The binder covers a surface made largely of loops on a thioredoxin family protein from Streptomyces, where a tryptophan, a proline and an isoleucine lie beside stretches of accessible backbone. The binder is a 117-residue nanobody, numbered sequentially rather than by an antibody convention.

Target sequence: MPEMITVTDADFEKVLRQDGSGKPVLVYFWADWAGPCQHFTPIVKEIAEARHDIVVAGAHADDNPKAVEQFGVRGIPTVLLFEGGQRVGGLNGAVPKKEIERLLPQQ

Starting binder sequence: QLQLVESGGGLVQAGGSMRLSCAASGFAPIIQMGWHRQAPGKQRELVAKIGGGRIYYDDSVKGRFTISRDNTKNTVYLQMNSLKVEDTAVYYCAAATETPYRTLFYWGQGTQVTVSS

A model of the two together, with the target as the first chain:
């Protein structure tokens, strides 16, 4: 599916590891109460709709306290890129779309 | 920089009550304050949060714990009633601040709450 999927702490490891397709996973940490996420979330959704070669997963910070701690997420919005279940990159803050595209694998 | 100072922890018998306080100092605009806890051998979990006209409680504490905030002092409180041994944990004050580009998370040093049977 080209849409952003939802992840919580209960299925976080499954999403990172059990996407058996070999696709990278971009995890977007966000919250509805965080002002910077209001403008950044549509950008992440555009990427999810355009990139069929990756999985984009939304992780609400209130539903993912374990992942927030485990991956050292000190603020939101934050995007982390995983390949083969391992973190390979990330970006902090409401950066321009081009910075996220630069993080992602070339098509 | 934001600093958070907790107080009020200690030892209490099961069925008892305890009030935690957390004062924030610094010049960052605080949009959320709350409490997390970490029990021995477990991961940190969100207990309660207040901000933006909304209050959140974890299901395990609903009806027993009450979060409140003094708007004039940047201070958050956690009133814990009907305490259970399972509530034993280090309790961390948490706050979120905001810039145009980022919402940042801050933590206190933690205060031990021990509930004896």
């Amino acid at each position: 599916m080209p849409e952003m999927i939802t992840v919580t702490d209960a299925d976080f490891e499954k999403v990172l590891r059990q996407d058996g397709s070999g696709k990278p996973v971009l995890v977007y940490f966000w919250a509805d109460w965080a002002g910077p996420c209001q403008h950044f979330t549509p950008i992440v959704k555009e990427i999810a709709e355009a990139r069929h070669d990756i999985v984009v997963a939304g992780a609400h910070a209130d539903d993912n306290p374990k992942a927030v701690e485990q991956f050292g997420v000190r603020g939101i919005p934050t995007v982390l890129l995983f390949e083969g279940g391992q973190r390979v990159g990330g970006l902090n803050g409401a950066v321009p779309k081009k910075e996220i595209e630069r993080l992602l694998p070339q098509q | 920089q934001l600093q958070l100072v907790e107080s009020g922890g200690g030892l209490v018998q099961a069925g008892g009550s305890m009030r935690l306080s957390c004062a924030a100092s610094g010049f960052a605009p605080i949009i959320q304050m709350g409490w997390h806890r970490q029990a021995p051998g477990k991961q940190r979990e969100l207990v309660a949060k207040i901000g933006g006209g909304r209050i959140y409680y974890d299901d395990s504490v609903k009806g027993r714990f009450t979060i409140s905030r003094d708007n004039t002092k940047n201070t958050v409180y956690l009133q814990m009633n009907s305490l259970k041994v399972e509530d034993t944990a280090v309790y961390y004050c948490a706050a979120a601040t905001e810039t145009p580009y980022r919402t940042l998370f801050y933590w206190g040093q933690g205060t031990q709450v021990t509930v004896s049977s």

All structures and effects on binding are computed, not measured, and may be mistaken.

At the start, the binder's CDR3 makes most of the contacts, reaching target segments W33–P36, R74–I76 and N92–A94, while CDR1 rests against target W33. Each round applies substitutions to the parent sequence, meaning the best binder design so far.

In round 1, provided T103V is present, the binder's hold on the target is predicted to tighten. At this CDR3 position, both threonine and valine lie against target W33, A34 and I76 and share a backbone hydrogen bond with I76. Valine replaces a hydroxyl with a methyl group, which probably suits these nonpolar neighbours. Elsewhere, binder R102 exchanges packing against target N92 for a hydrogen bond, and binder A96 loses contact with target W33. T103V is carried forward.

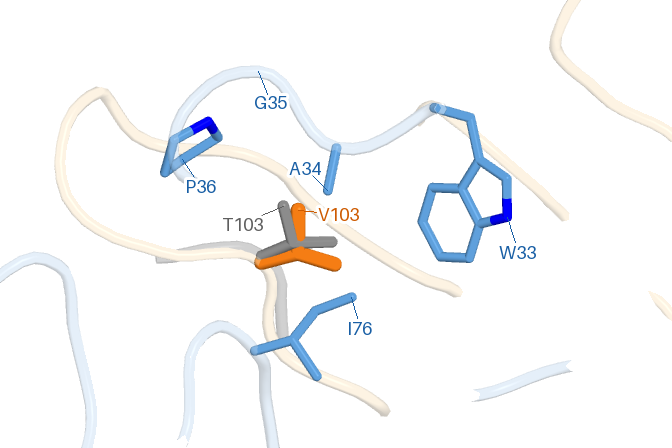
T103V beside target W33, A34, P36 and I76, with the old side chain gray, the new one orange and target residues blue. Here and below, any dashes link polar atoms that lie close in one sampled model; the text counts only contacts that most of the models share.

For round 2, our model suggests that Y101V+V103I hinders recognition of the target. Binder position 101, also in CDR3, keeps its backbone hydrogen bond with target A94. The larger I103 adds a contact with target P36, while binder E98 loses its hydrogen bond to the backbone of target G35. The extra bulk may disturb that bond, although this pair alone cannot separate the two substitutions. Neither is kept.

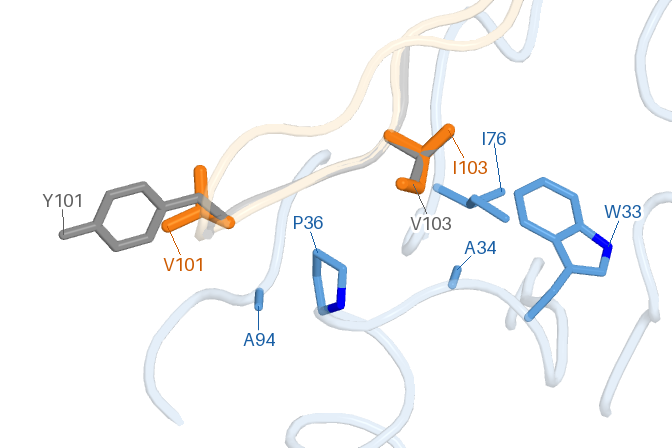
Y101V+V103I with target W33, A34, P36, I76 and A94.

In round 3, Y101V alone is flagged as probably neutral for predicted affinity. The bond to target A94 runs between backbones and needs no particular side chain. This points to V103I as the likely cause of the preceding loss. The parent sequence stays.

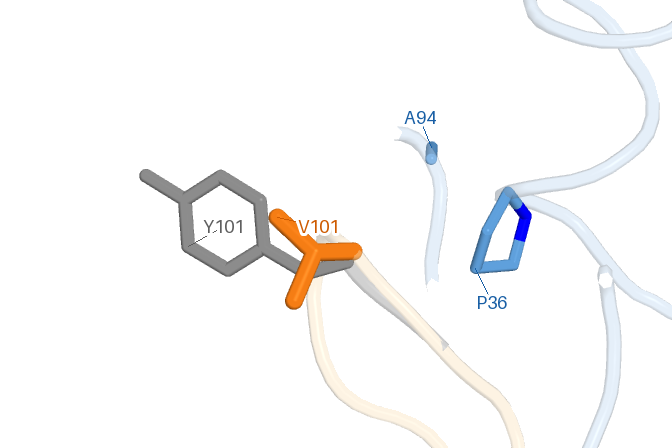
Y101V with target P36 and A94.

The round 4 variant, R102S, shows essentially no change in computed affinity. The CDR3 arginine's hydrogen bond to target N92 disappears, and serine only grazes target P36, I76, P77 and G93. Binder F105 gains a contact with target V68. The lost bond appears dispensable or compensated, and the parent sequence is retained.

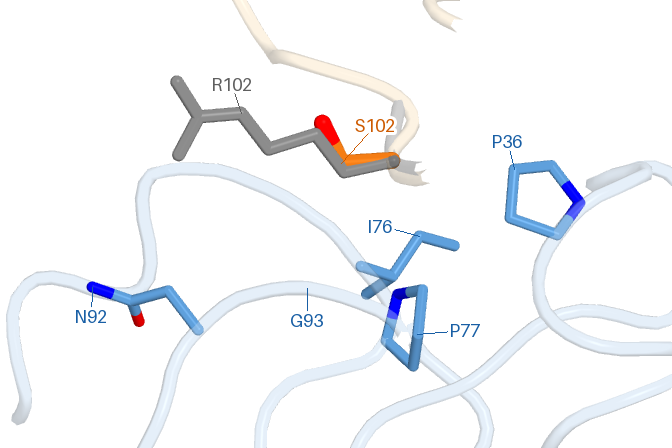
R102S with target P36, I76, P77, N92 and G93.

With E98H in round 5, the modelled hold on the target loosens greatly. Histidine still lies against target P36, but it lacks the CDR3 glutamate's hydrogen bond to the backbone of target G35. A carboxylate is a good acceptor for a backbone NH, and the ring probably cannot reproduce that geometry. E98 stays.

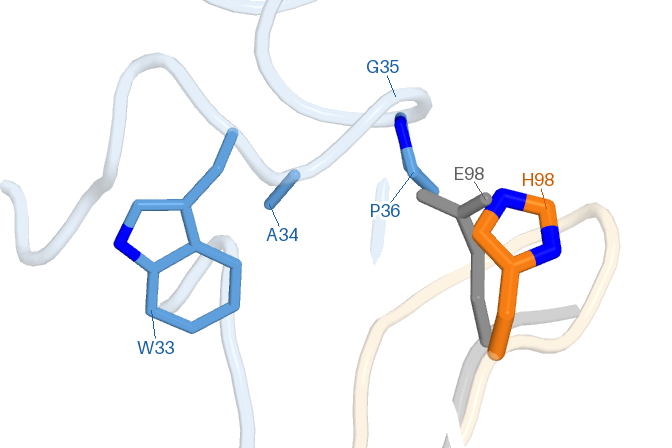
E98H with target W33, A34, G35 and P36.

Set against the parent sequence in round 6, F105Q is predicted to underperform it by a wide margin. The CDR3 phenylalanine covers target R74, G75 and I76 and forms a backbone hydrogen bond with R74. The variant cannot be placed reliably on the target, so its contacts are unknown. A flexible amide is presumably a poor substitute for the broad nonpolar ring, and it is discarded.

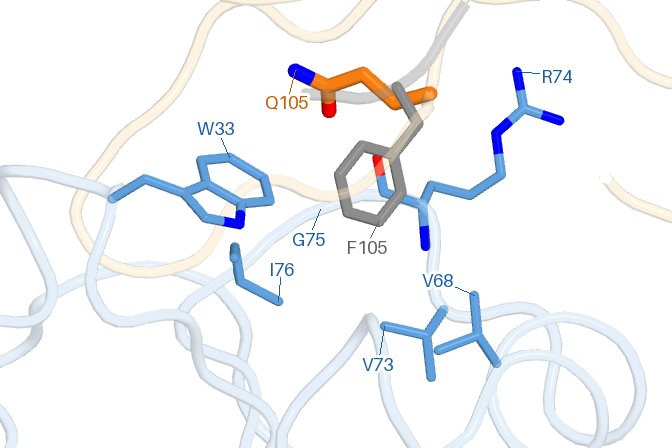
F105Q laid onto the parent's pose, with target W33, V68, V73, R74, G75 and I76.

In round 7, once Q32I is present, the binder is expected to grip the target more tightly. This CDR1 position touches target W33 before and after, so the contacts alone do not explain the gain. A branched hydrocarbon may be a better partner for the indole ring than a polar amide. Q32I joins T103V in the parent sequence.

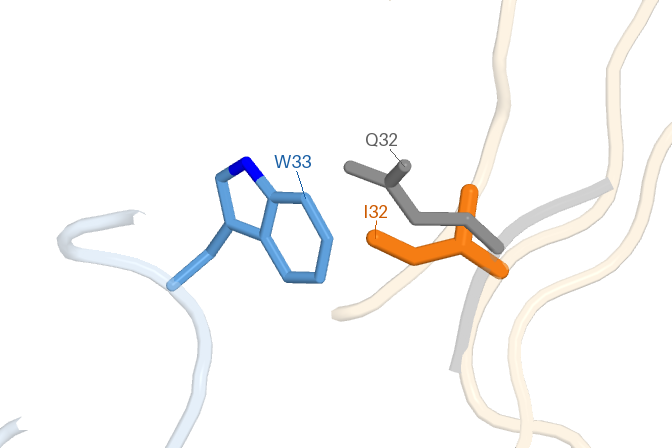
Q32I with target W33.

For round 8, the model indicates that I32F+E98M severely impairs recognition. Binder F32 still meets target W33, which binder F105 now also touches. Methionine keeps the contact with target P36 but loses the hydrogen bond to target G35. That loss echoes E98H, though the bulkier residue at binder position 32 may contribute. The pair is dropped.

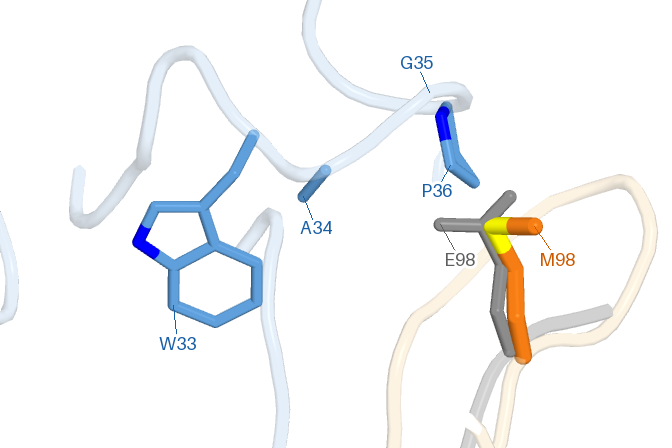
E98M with target W33, A34, G35 and P36.

In round 9, P100V+Y101N registers as making little difference to predicted affinity. CDR3 position 100 only brushes target P36 with either side chain. In the current parent, Y101 lies along target G93, A94 and V95 and hydrogen-bonds to the backbone of target N92. Asparagine keeps the G93 contact and the backbone pairing with A94, and adds another bond to the A94 backbone. This may offset the lost contacts, which include that of binder V103 with target I76. The parent sequence is unchanged.

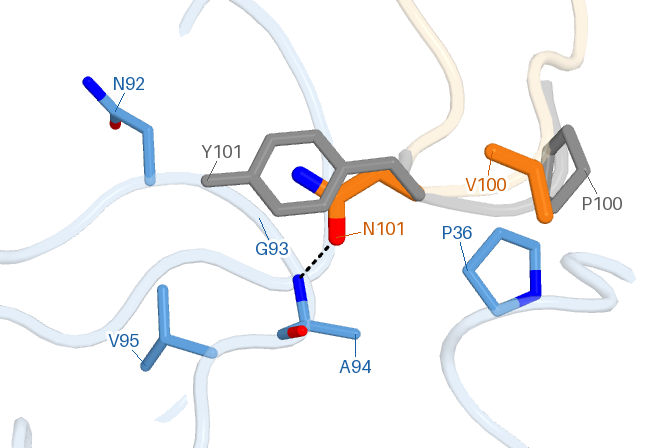
P100V+Y101N with target P36, N92, G93, A94 and V95.

The round 10 variant, E98I, shows a large loss in computed affinity. Isoleucine touches target P36, but its side chain cannot hydrogen-bond to target G35. Binder Y101 and R102 also lose their bonds to target N92, and binder V103 loses its packing against target I76. The glutamate may therefore help seat the whole loop, and it is retained.

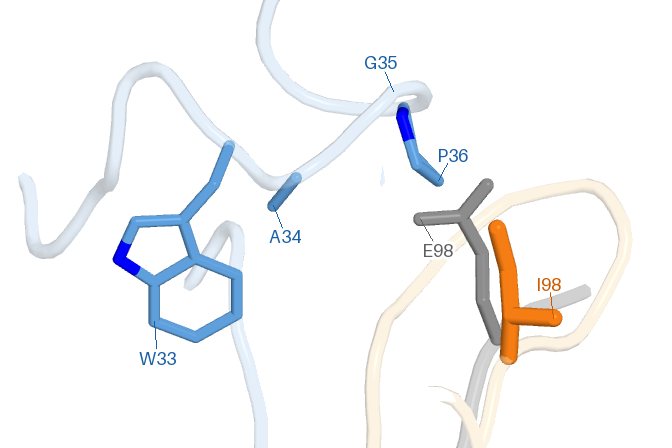
E98I with target W33, A34, G35 and P36.

With Y101F+R102Q in round 11, the predicted hold on the target tightens. Phenylalanine gives up the tyrosine's hydrogen bond to target N92, packs along the target from N92 to V95, and keeps the backbone pairing with A94. Glutamine loses the arginine's bond to target N92 and its packing on G93, making only glancing contacts. Having fewer polar or charged groups to desolvate could explain the gain, but neither substitution is isolated. Both are carried forward.

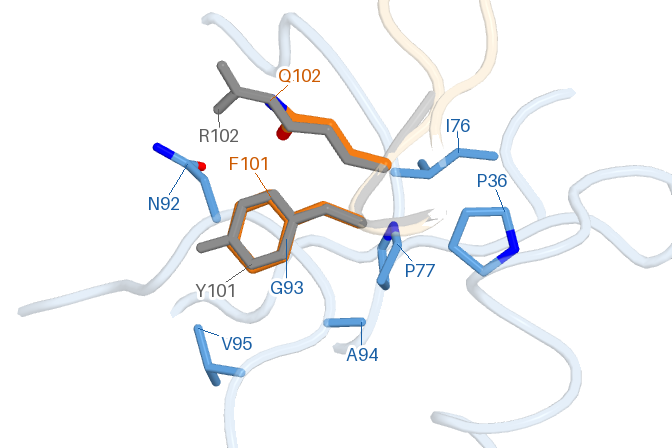
Y101F+R102Q with target P36, I76, P77 and N92–V95.

Compared with the parent sequence in round 12, V103T is predicted to fall short. Threonine keeps the contact with target A34 and the backbone bond with target I76, but no longer packs against W33 or I76. Binder A96 regains contact with target W33. The reversal agrees with round 1 in suggesting a preference for a nonpolar side chain, and V103 stays.

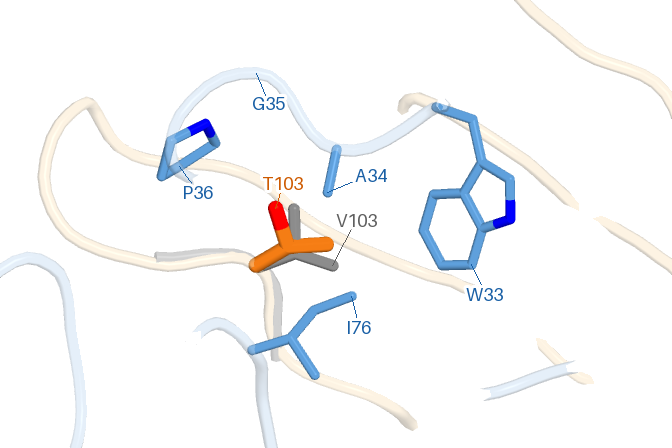
V103T with target W33, A34, P36 and I76.

In round 13, when Q102V is present, the binder's hold is expected to stay about the same. Valine settles against target G75 and G93, where glutamine had only skimmed the surface, and binder V103 gains a contact with target P36. The added packing brings no evident benefit, so the substitution is not adopted.

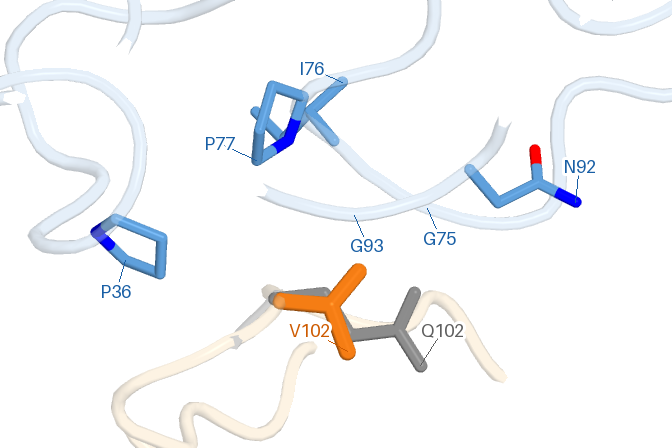
Q102V with target P36, G75, I76, P77, N92 and G93.

For round 14, our model suggests that P100N has little effect on recognition. Proline makes marginal contact with target P36, and asparagine equally marginal contact with P36 and A94. Binder V103 again picks up target P36. Position 100 seems too peripheral to matter much, and the proline remains.

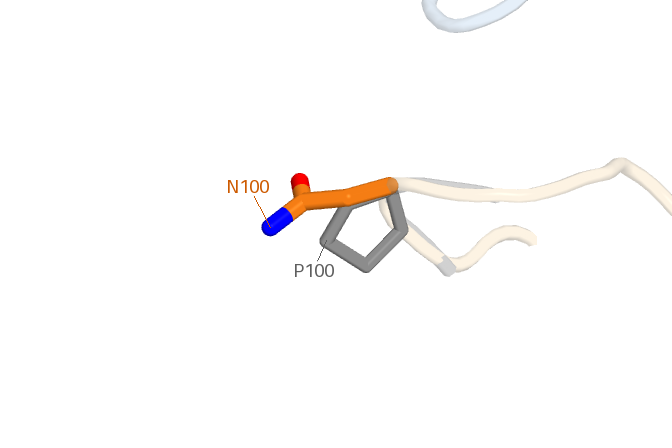
P100N, with no target residue close enough to be drawn.

In round 15, T99F is flagged as leaving predicted affinity about level. This CDR3 position scarcely reaches target P36, even with the larger ring. Binder F101 loses packing against target G93 and V95, and binder V103 trades target W33 for P36, apparently at no net cost. The parent sequence stands.

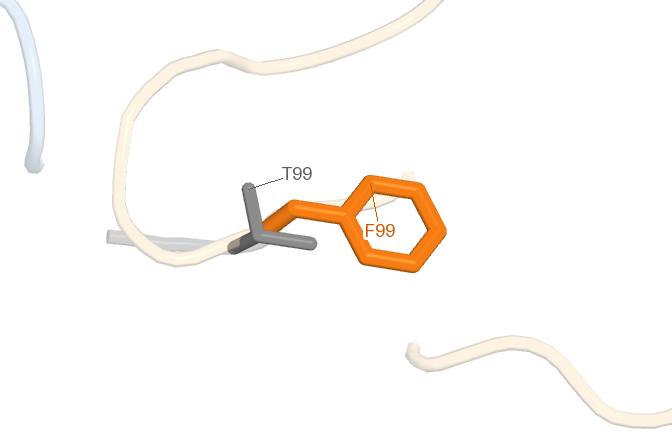
T99F, with no target residue near enough to appear.

The round 16 variant, E98K+V103T, shows a steep drop in computed affinity. It has no dependable bound arrangement, so the fate of the parent's contacts with target W33–P36 and I76 cannot be read. Lysine reverses the charge and cannot accept the hydrogen bond from target G35, while V103T is already unfavourable alone. Both may contribute, and neither is kept.

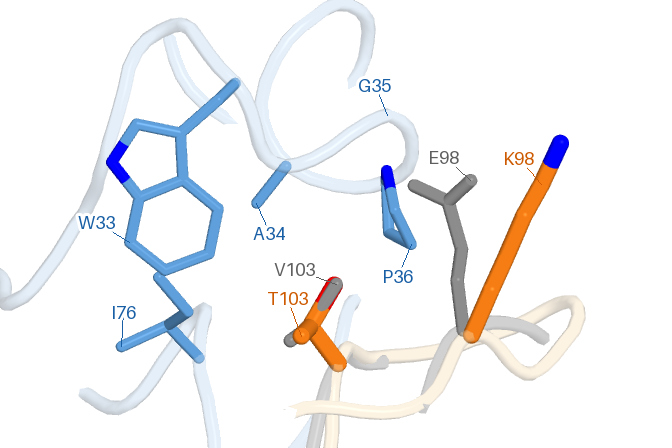
E98K+V103T with target W33, A34, G35, P36 and I76.

With F105E in round 17, the modelled hold on the target weakens sharply. Glutamate keeps the backbone bond with target R74 but loses the ring's packing against target V68, R74, G75 and I76. Binder V103 also loses its packing against target I76, while binder Q102 gains target G93. As with F105Q, a polar side chain appears unable to replace the ring, even with a target arginine nearby. F105 stays.

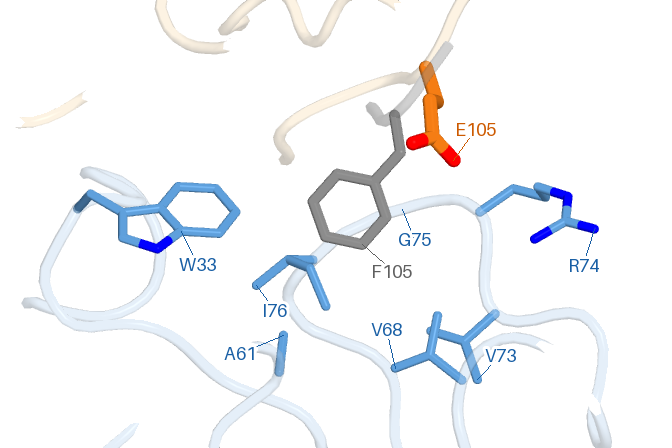
F105E with target W33, A61, V68, V73, R74, G75 and I76.

The best design is the parent sequence established in round 11, carrying Q32I+Y101F+R102Q+T103V. It is predicted to bind far better than the starting design, with moderate confidence in the modelled interface.

Final binder sequence: QLQLVESGGGLVQAGGSMRLSCAASGFAPIIIMGWHRQAPGKQRELVAKIGGGRIYYDDSVKGRFTISRDNTKNTVYLQMNSLKVEDTAVYYCAAATETPFQVLFYWGQGTQVTVSS

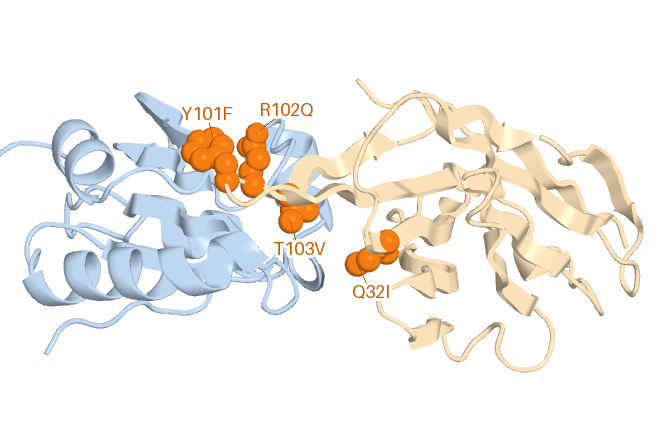
The final complex, with the target pale blue, the binder pale orange and the side chains that differ from the start as orange spheres.

The predictions favor a binder whose CDR3 pairs its backbone with target A94, I76 and R74 through positions 101, 103 and 105, and surrounds those bonds with nonpolar side chains. Binder position 105 does best with phenylalanine over target V68 and R74–I76. Position 103 prefers a compact valine against target W33, A34 and I76, and position 98 calls for glutamate bonded to the backbone of target G35. In CDR1, I31 and I32 cover target W33, although only position 32 is varied. Binder F101 and Q102 are favored as a pair, while the other changes confined to positions 99–102 are roughly neutral. The predictions argue against polar or charged replacements for F105, against threonine and probably the bulkier isoleucine at position 103, and against any change that costs E98 its hydrogen bond.